Client: My target is the bacterial large ribosomal subunit protein uL23: MEARDVLKRPVITEKSSAAMAEDKYTFDVDTRANKTQVKIAVEEIFDVKVDNVNIINYKPKKKRMGRYQGYTNKKRVAIVKLKEGSIDLFN

The starting design is a 63-residue minibinder: SLREELFEEWEAWFLEELRQNYSKEQVRKMKAYRENLARTTSKPSVRRFYLKYIEILQEYLNQ

How does it sit on the target?

Consultant: Nothing here is measured in a lab; structures and effects alike are computed predictions. The design is helical, and it cannot be placed on the target with any confidence. It is our first baseline.

Client: Does L2F+Y53D favour or disfavour binding?

Consultant: It is predicted to disfavour binding. The binder's Leu2 in helix 1 becomes aromatic, and Tyr53 in helix 3 becomes acidic. Neither design has a reliable placement, so contacts cannot explain the result. The baseline stays.

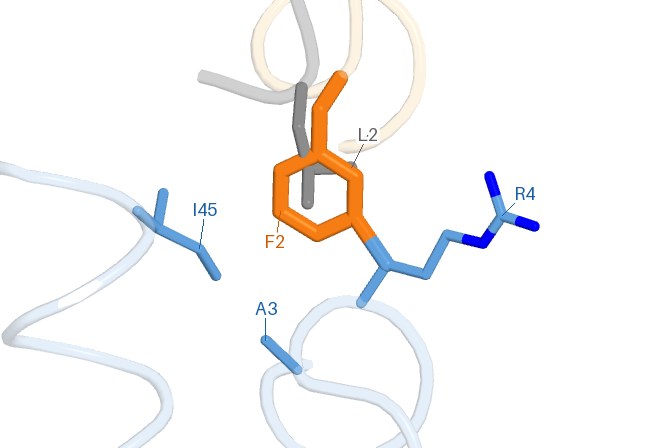
L2F, with the old side chain gray, the new one orange, and target Ala3, Arg4 and Ile45 blue. Each close-up shows one of several predicted models, with close polar atoms joined by dashes; a bond that most other predictions lack is treated as absent in the text.

Client: What's R34H likely to do to binding?

Consultant: Likely enhance it greatly. The binder now takes a definite position, with His34 in helix 2 resting against target Ser17 and hydrogen bonding to it. A compact polar ring may suit that target helix better than a long, flexible arginine. This variant becomes the baseline.

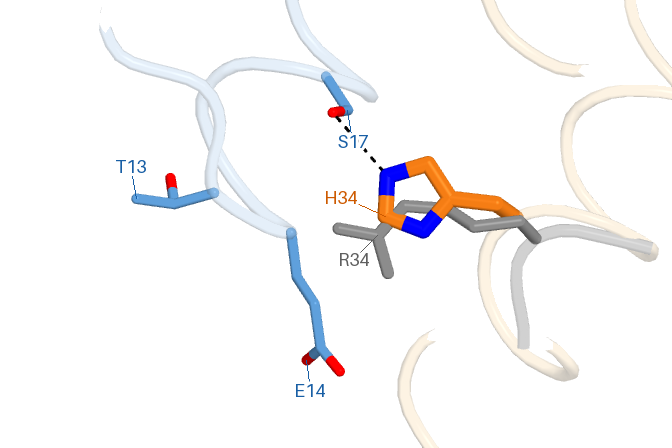
R34H beside target Thr13, Glu14 and Ser17.

Client: Gain, loss or no change from E17K+L37R?

Consultant: A predicted loss, so neither is kept. Binder position 17 in helix 1 makes no lasting contact either way. In helix 2, Leu37 covers target Ser17 and Ala18, whereas arginine holds only Ala18, adding a bond to its backbone. The binder's His34 also stops packing against target Ser17. Looser packing there may be the cost, though the changes are not separated.

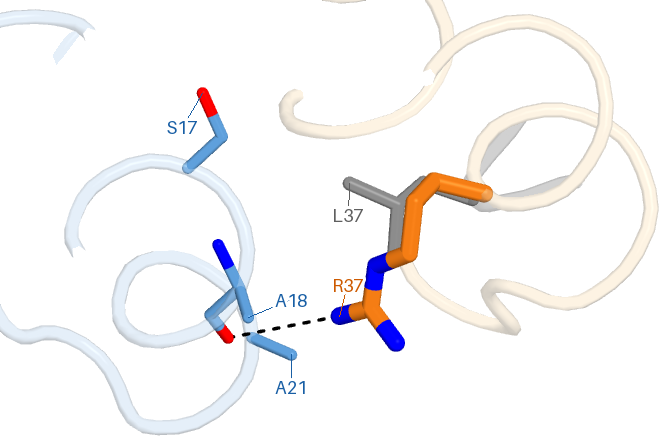
L37R beside target Ser17, Ala18 and Ala21.

Client: Is R3Y+V46I likely to be harmful to binding?

Consultant: Yes, likely very harmful. In helix 1, Tyr3 keeps the arginine's contact with target Phe46, adds packing with Asp88, Leu89 and Asn91, and bonds to the Asp88 backbone. In helix 3, Ile46 reaches target Ser86 as well as Met20. The binder's Leu6, however, leaves target Ile45. The added contacts bring no predicted benefit, and the baseline stands.

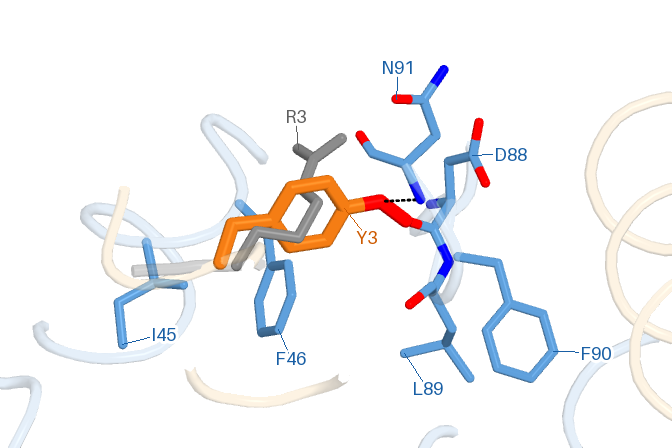
R3Y among target Phe46, Asp88, Leu89 and Asn91.

Client: Does R3Y+Q20E favour or disfavour binding?

Consultant: It is expected to disfavour binding strongly, and is set aside. Tyr3 makes the same contacts as before, while binder position 20 in helix 1 has no steady partner. The binder loses the Glu9 salt bridge to target Arg4 and the Ser45 bond to target Ser86. Two large losses sharing R3Y suggest that a rigid ring is a poor substitute for this arginine.

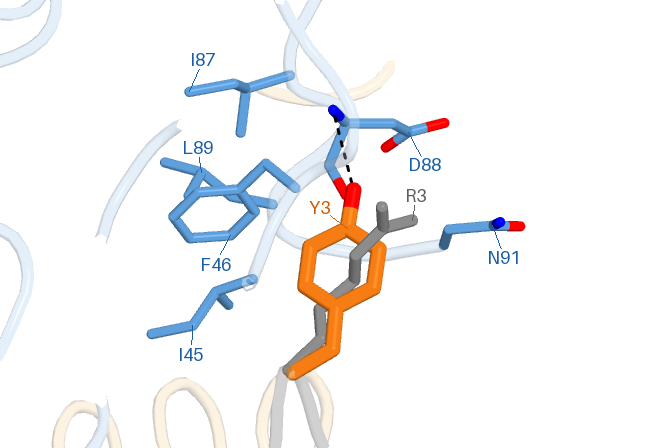
R3Y with target Ile45, Phe46, Asp88 and Asn91.

Client: What's Y33F+F49T likely to do to binding?

Consultant: Likely enhance it. Phe33 in helix 2 lies against target Glu14, as the tyrosine does. In helix 3, Thr49 gives up target Ile12 but keeps Met20, Leu89 and Phe90, and adds a hydrogen bond to the Leu89 backbone. Threonine plausibly suits a greasy patch edged by exposed backbone, although either change could be responsible. Both enter the baseline.

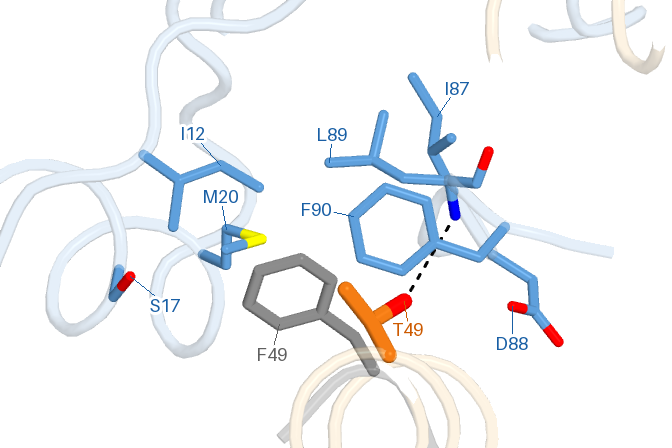
F49T among target Ile12, Met20, Leu89 and Phe90.

Client: Gain, loss or no change from V46A?

Consultant: Essentially no change is predicted. Val46 in helix 3 touches target Met20, and alanine touches Ala21 instead. The binder's Lys43 loses its bond to the target Ala21 backbone, while Ser45 gains one to target Ser86, so the shifts may cancel. Valine stays.

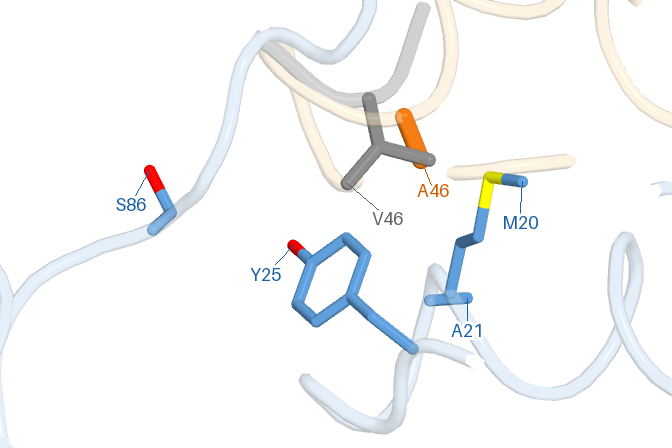
V46A near target Met20, Ala21, Tyr25 and Ser86.

Client: Is E11R likely to be harmful to binding?

Consultant: No, likely neutral. Neither side chain at this helix 1 position holds on to the target, which may be why reversing the charge matters little. The baseline keeps Glu11.

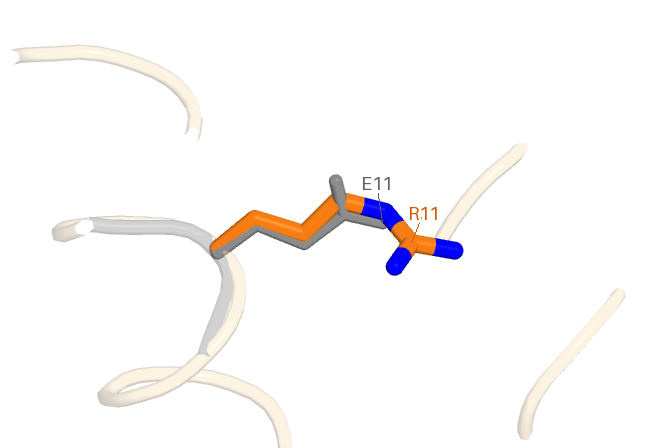
E11R, with no target residue near enough to draw.

Client: Does F14Y+S45G favour or disfavour binding?

Consultant: It is predicted to disfavour binding. In helix 1, Phe14 has no steady target contact, and tyrosine only grazes target Ile12. In helix 3, Ser45 rests on target Asp88, whereas glycine merely brushes Ser86 and may also loosen the helix. The binder's Arg3 slips off target Ile45 too. Neither change is carried forward.

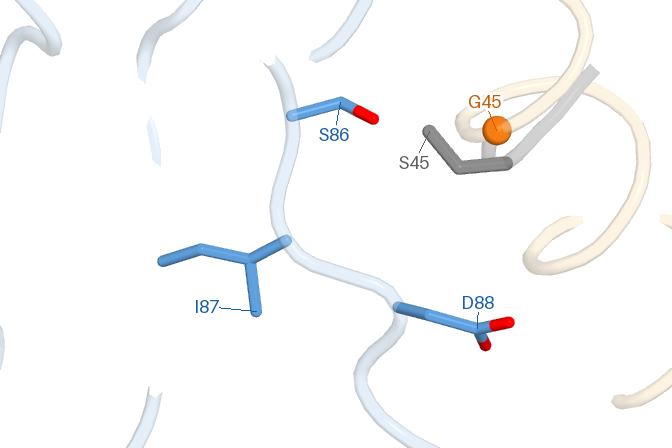
S45G beside target Ser86, Ile87 and Asp88.

Client: What's F14Y alone likely to do to binding?

Consultant: Likely diminish it, so the previous loss need not come from glycine. Tyr14 has no stable target partner, yet the binder's Arg3 loses its bond to the target Asn91 backbone while Ser45 gains one to target Ser86. The added hydroxyl might disturb the binder's own packing, but the contacts do not settle that. Phe14 stays.

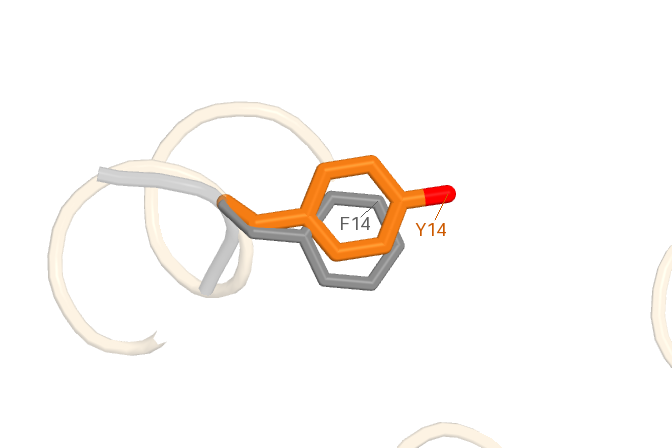
F14Y, with no target residue close enough to show.

Client: Gain, loss or no change from E11R+W13H?

Consultant: A large predicted loss, leaving the baseline as it is. Arg11 again has no steady partner, and His13 in helix 1 lies against target Arg9 as tryptophan does. The binder's Arg3 switches its hydrogen bonds from the backbone of target Asp88 and Asn91 to that of Ile45 and Phe46, and Glu9 loses its salt bridge to target Arg4. Since E11R alone is neutral, suspicion falls on W13H.

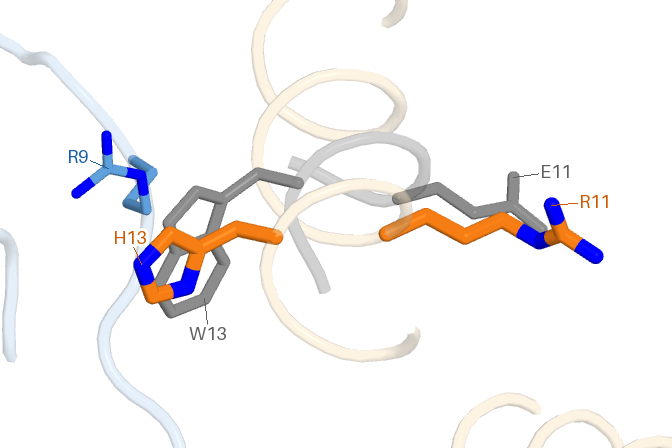
E11R+W13H, with target Arg9.

Client: Is K29R likely to be harmful to binding?

Consultant: No, likely neutral. This helix 2 change preserves the positive charge, and neither residue engages the target consistently. Lys29 remains.

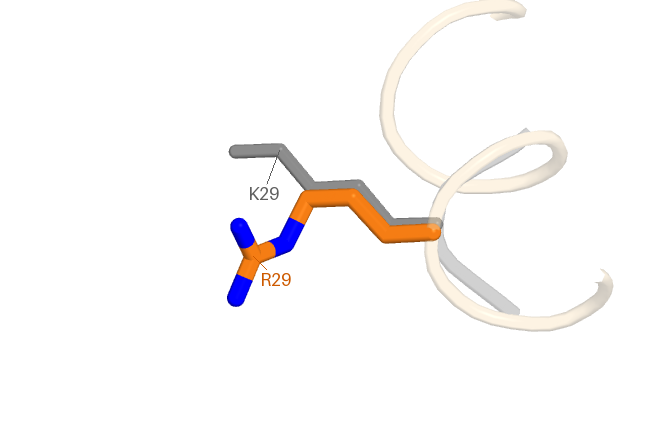
K29R, with no target residue within drawing range.

Client: Does F7A+W13H favour or disfavour binding?

Consultant: It is predicted to do neither. Ala7 in helix 1 still touches target Phe90 despite losing the ring, and His13 now hydrogen bonds to target Arg9 as well as lying against it. The binder's Glu5 gains a salt bridge to target Arg4, and Trp10 bonds to the target Lys8 backbone, while some packing at the start of helix 1 is lost. The helix may be settling differently. The baseline is unchanged.

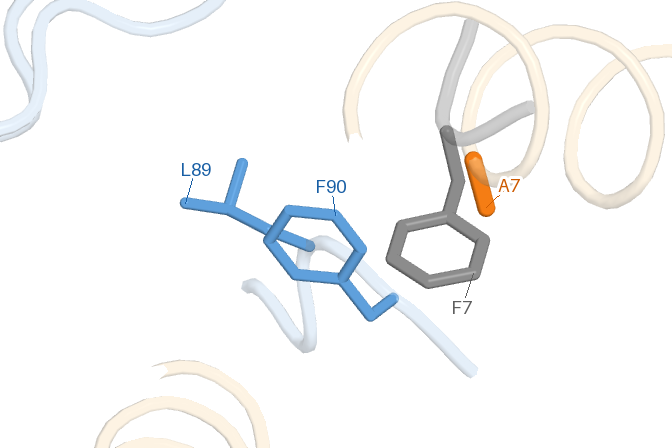
F7A beside target Leu89 and Phe90.

Client: What's W13H alone likely to do to binding?

Consultant: Likely diminish it sharply. His13 still meets target Arg9, but without the hydrogen bond. The binder's Trp10 loses Arg9, and Arg3 trades its bond to the target Asp88 backbone for bonds to Ile45 and Phe46. Tryptophan's broad face probably supports the target arginine better than histidine does. F7A offsets this predicted loss, perhaps by giving the helix room to shift. Trp13 stays.

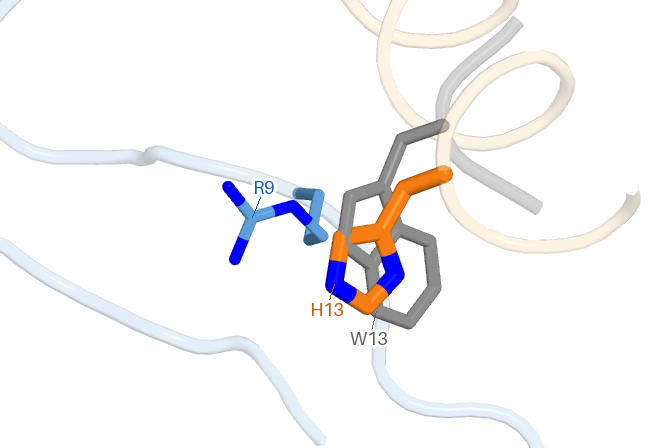
W13H beside target Arg9.

Client: Gain, loss or no change from W10I+S45H?

Consultant: A large loss is expected. Trp10 in helix 1 spans target Arg9, Pro10, Ile12 and Phe90; isoleucine drops Arg9 and Ile12 and picks up Leu89. At binder position 45, histidine exchanges target Asp88 for Ser86 and a bond to Tyr25. Losing the wide ring is a plausible cause, but the bulkier His45 may contribute. Neither is kept.

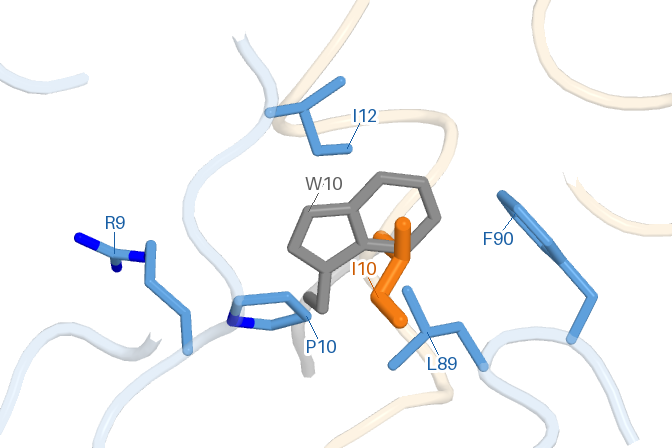
W10I among target Arg9, Pro10, Ile12, Leu89 and Phe90.

Client: Is E5D+T49W likely to be harmful to binding?

Consultant: Yes, likely very harmful. Shortening Glu5 in helix 1 removes a faint contact with target Arg4. Trp49 reaches target Ile12 but loses Phe90 and the Leu89 backbone bond. The binder's Trp10 also leaves target Phe90, and the Glu9 salt bridge to target Arg4 breaks. The big ring may crowd the interface, though its effect is not isolated. The baseline holds.

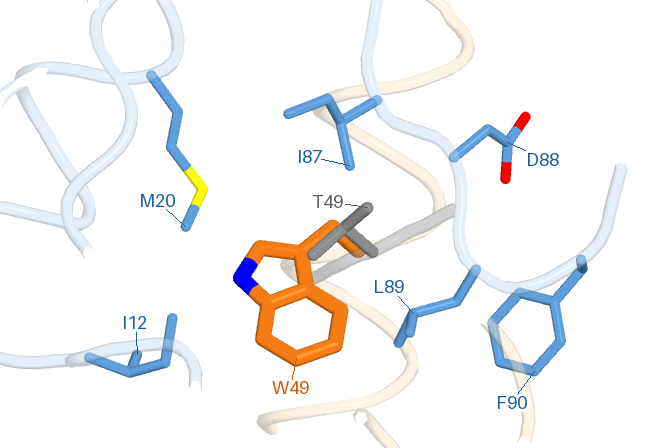
T49W among target Ile12, Met20, Leu89 and Phe90.

Client: Which design comes out best overall?

Consultant: The variant carrying R34H+Y33F+F49T, which has a confidently modelled interface and is predicted to bind far better than the start: SLREELFEEWEAWFLEELRQNYSKEQVRKMKAFHENLARTTSKPSVRRTYLKYIEILQEYLNQ

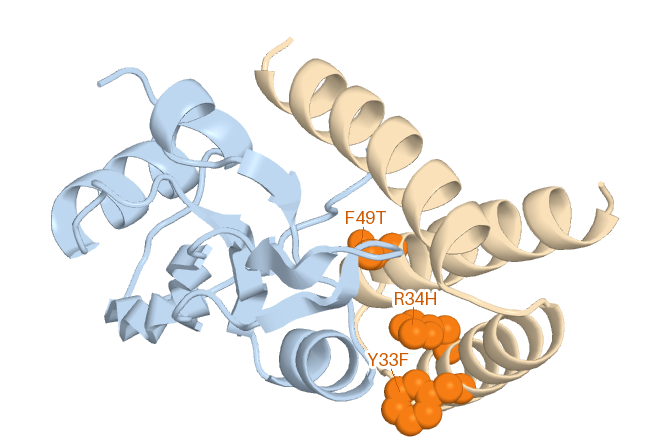
The final complex, with the target pale blue, the binder pale orange and the side chains changed by R34H+Y33F+F49T as orange spheres.

Client: So what does this target want from a binder?

Consultant: In helix 2, the predictions favour a compact hydrogen-bonding His34 against target Ser17, the clearest single gain. Beside it, Leu37 covers target Ser17 and Ala18, and Phe33 meets target Glu14. In helix 3, they favour a small Thr49 that packs among target Met20, Leu89 and Phe90 while bonding to backbone, though its gain is shared with Y33F. Nearby, Tyr53 covers target Ile12 and Phe90.

In helix 1, they favour broad aromatic rings, Trp10 and Trp13, around target Arg9, and a flexible Arg3 that bonds to the backbone of the target's tail. Salt bridges complete the interface, from binder Glu9, Lys43 and Arg48 to target Arg4, Asp23 and Asp88 respectively.

Arginine at binder positions 11 or 29 and alanine at 46 appear tolerated. The predictions argue against tyrosine at 14, and against histidine at 13 while Phe7 remains. With less certainty, because these changes come in pairs, they also discourage tyrosine at 3, isoleucine at 10, arginine at 37 and tryptophan at 49.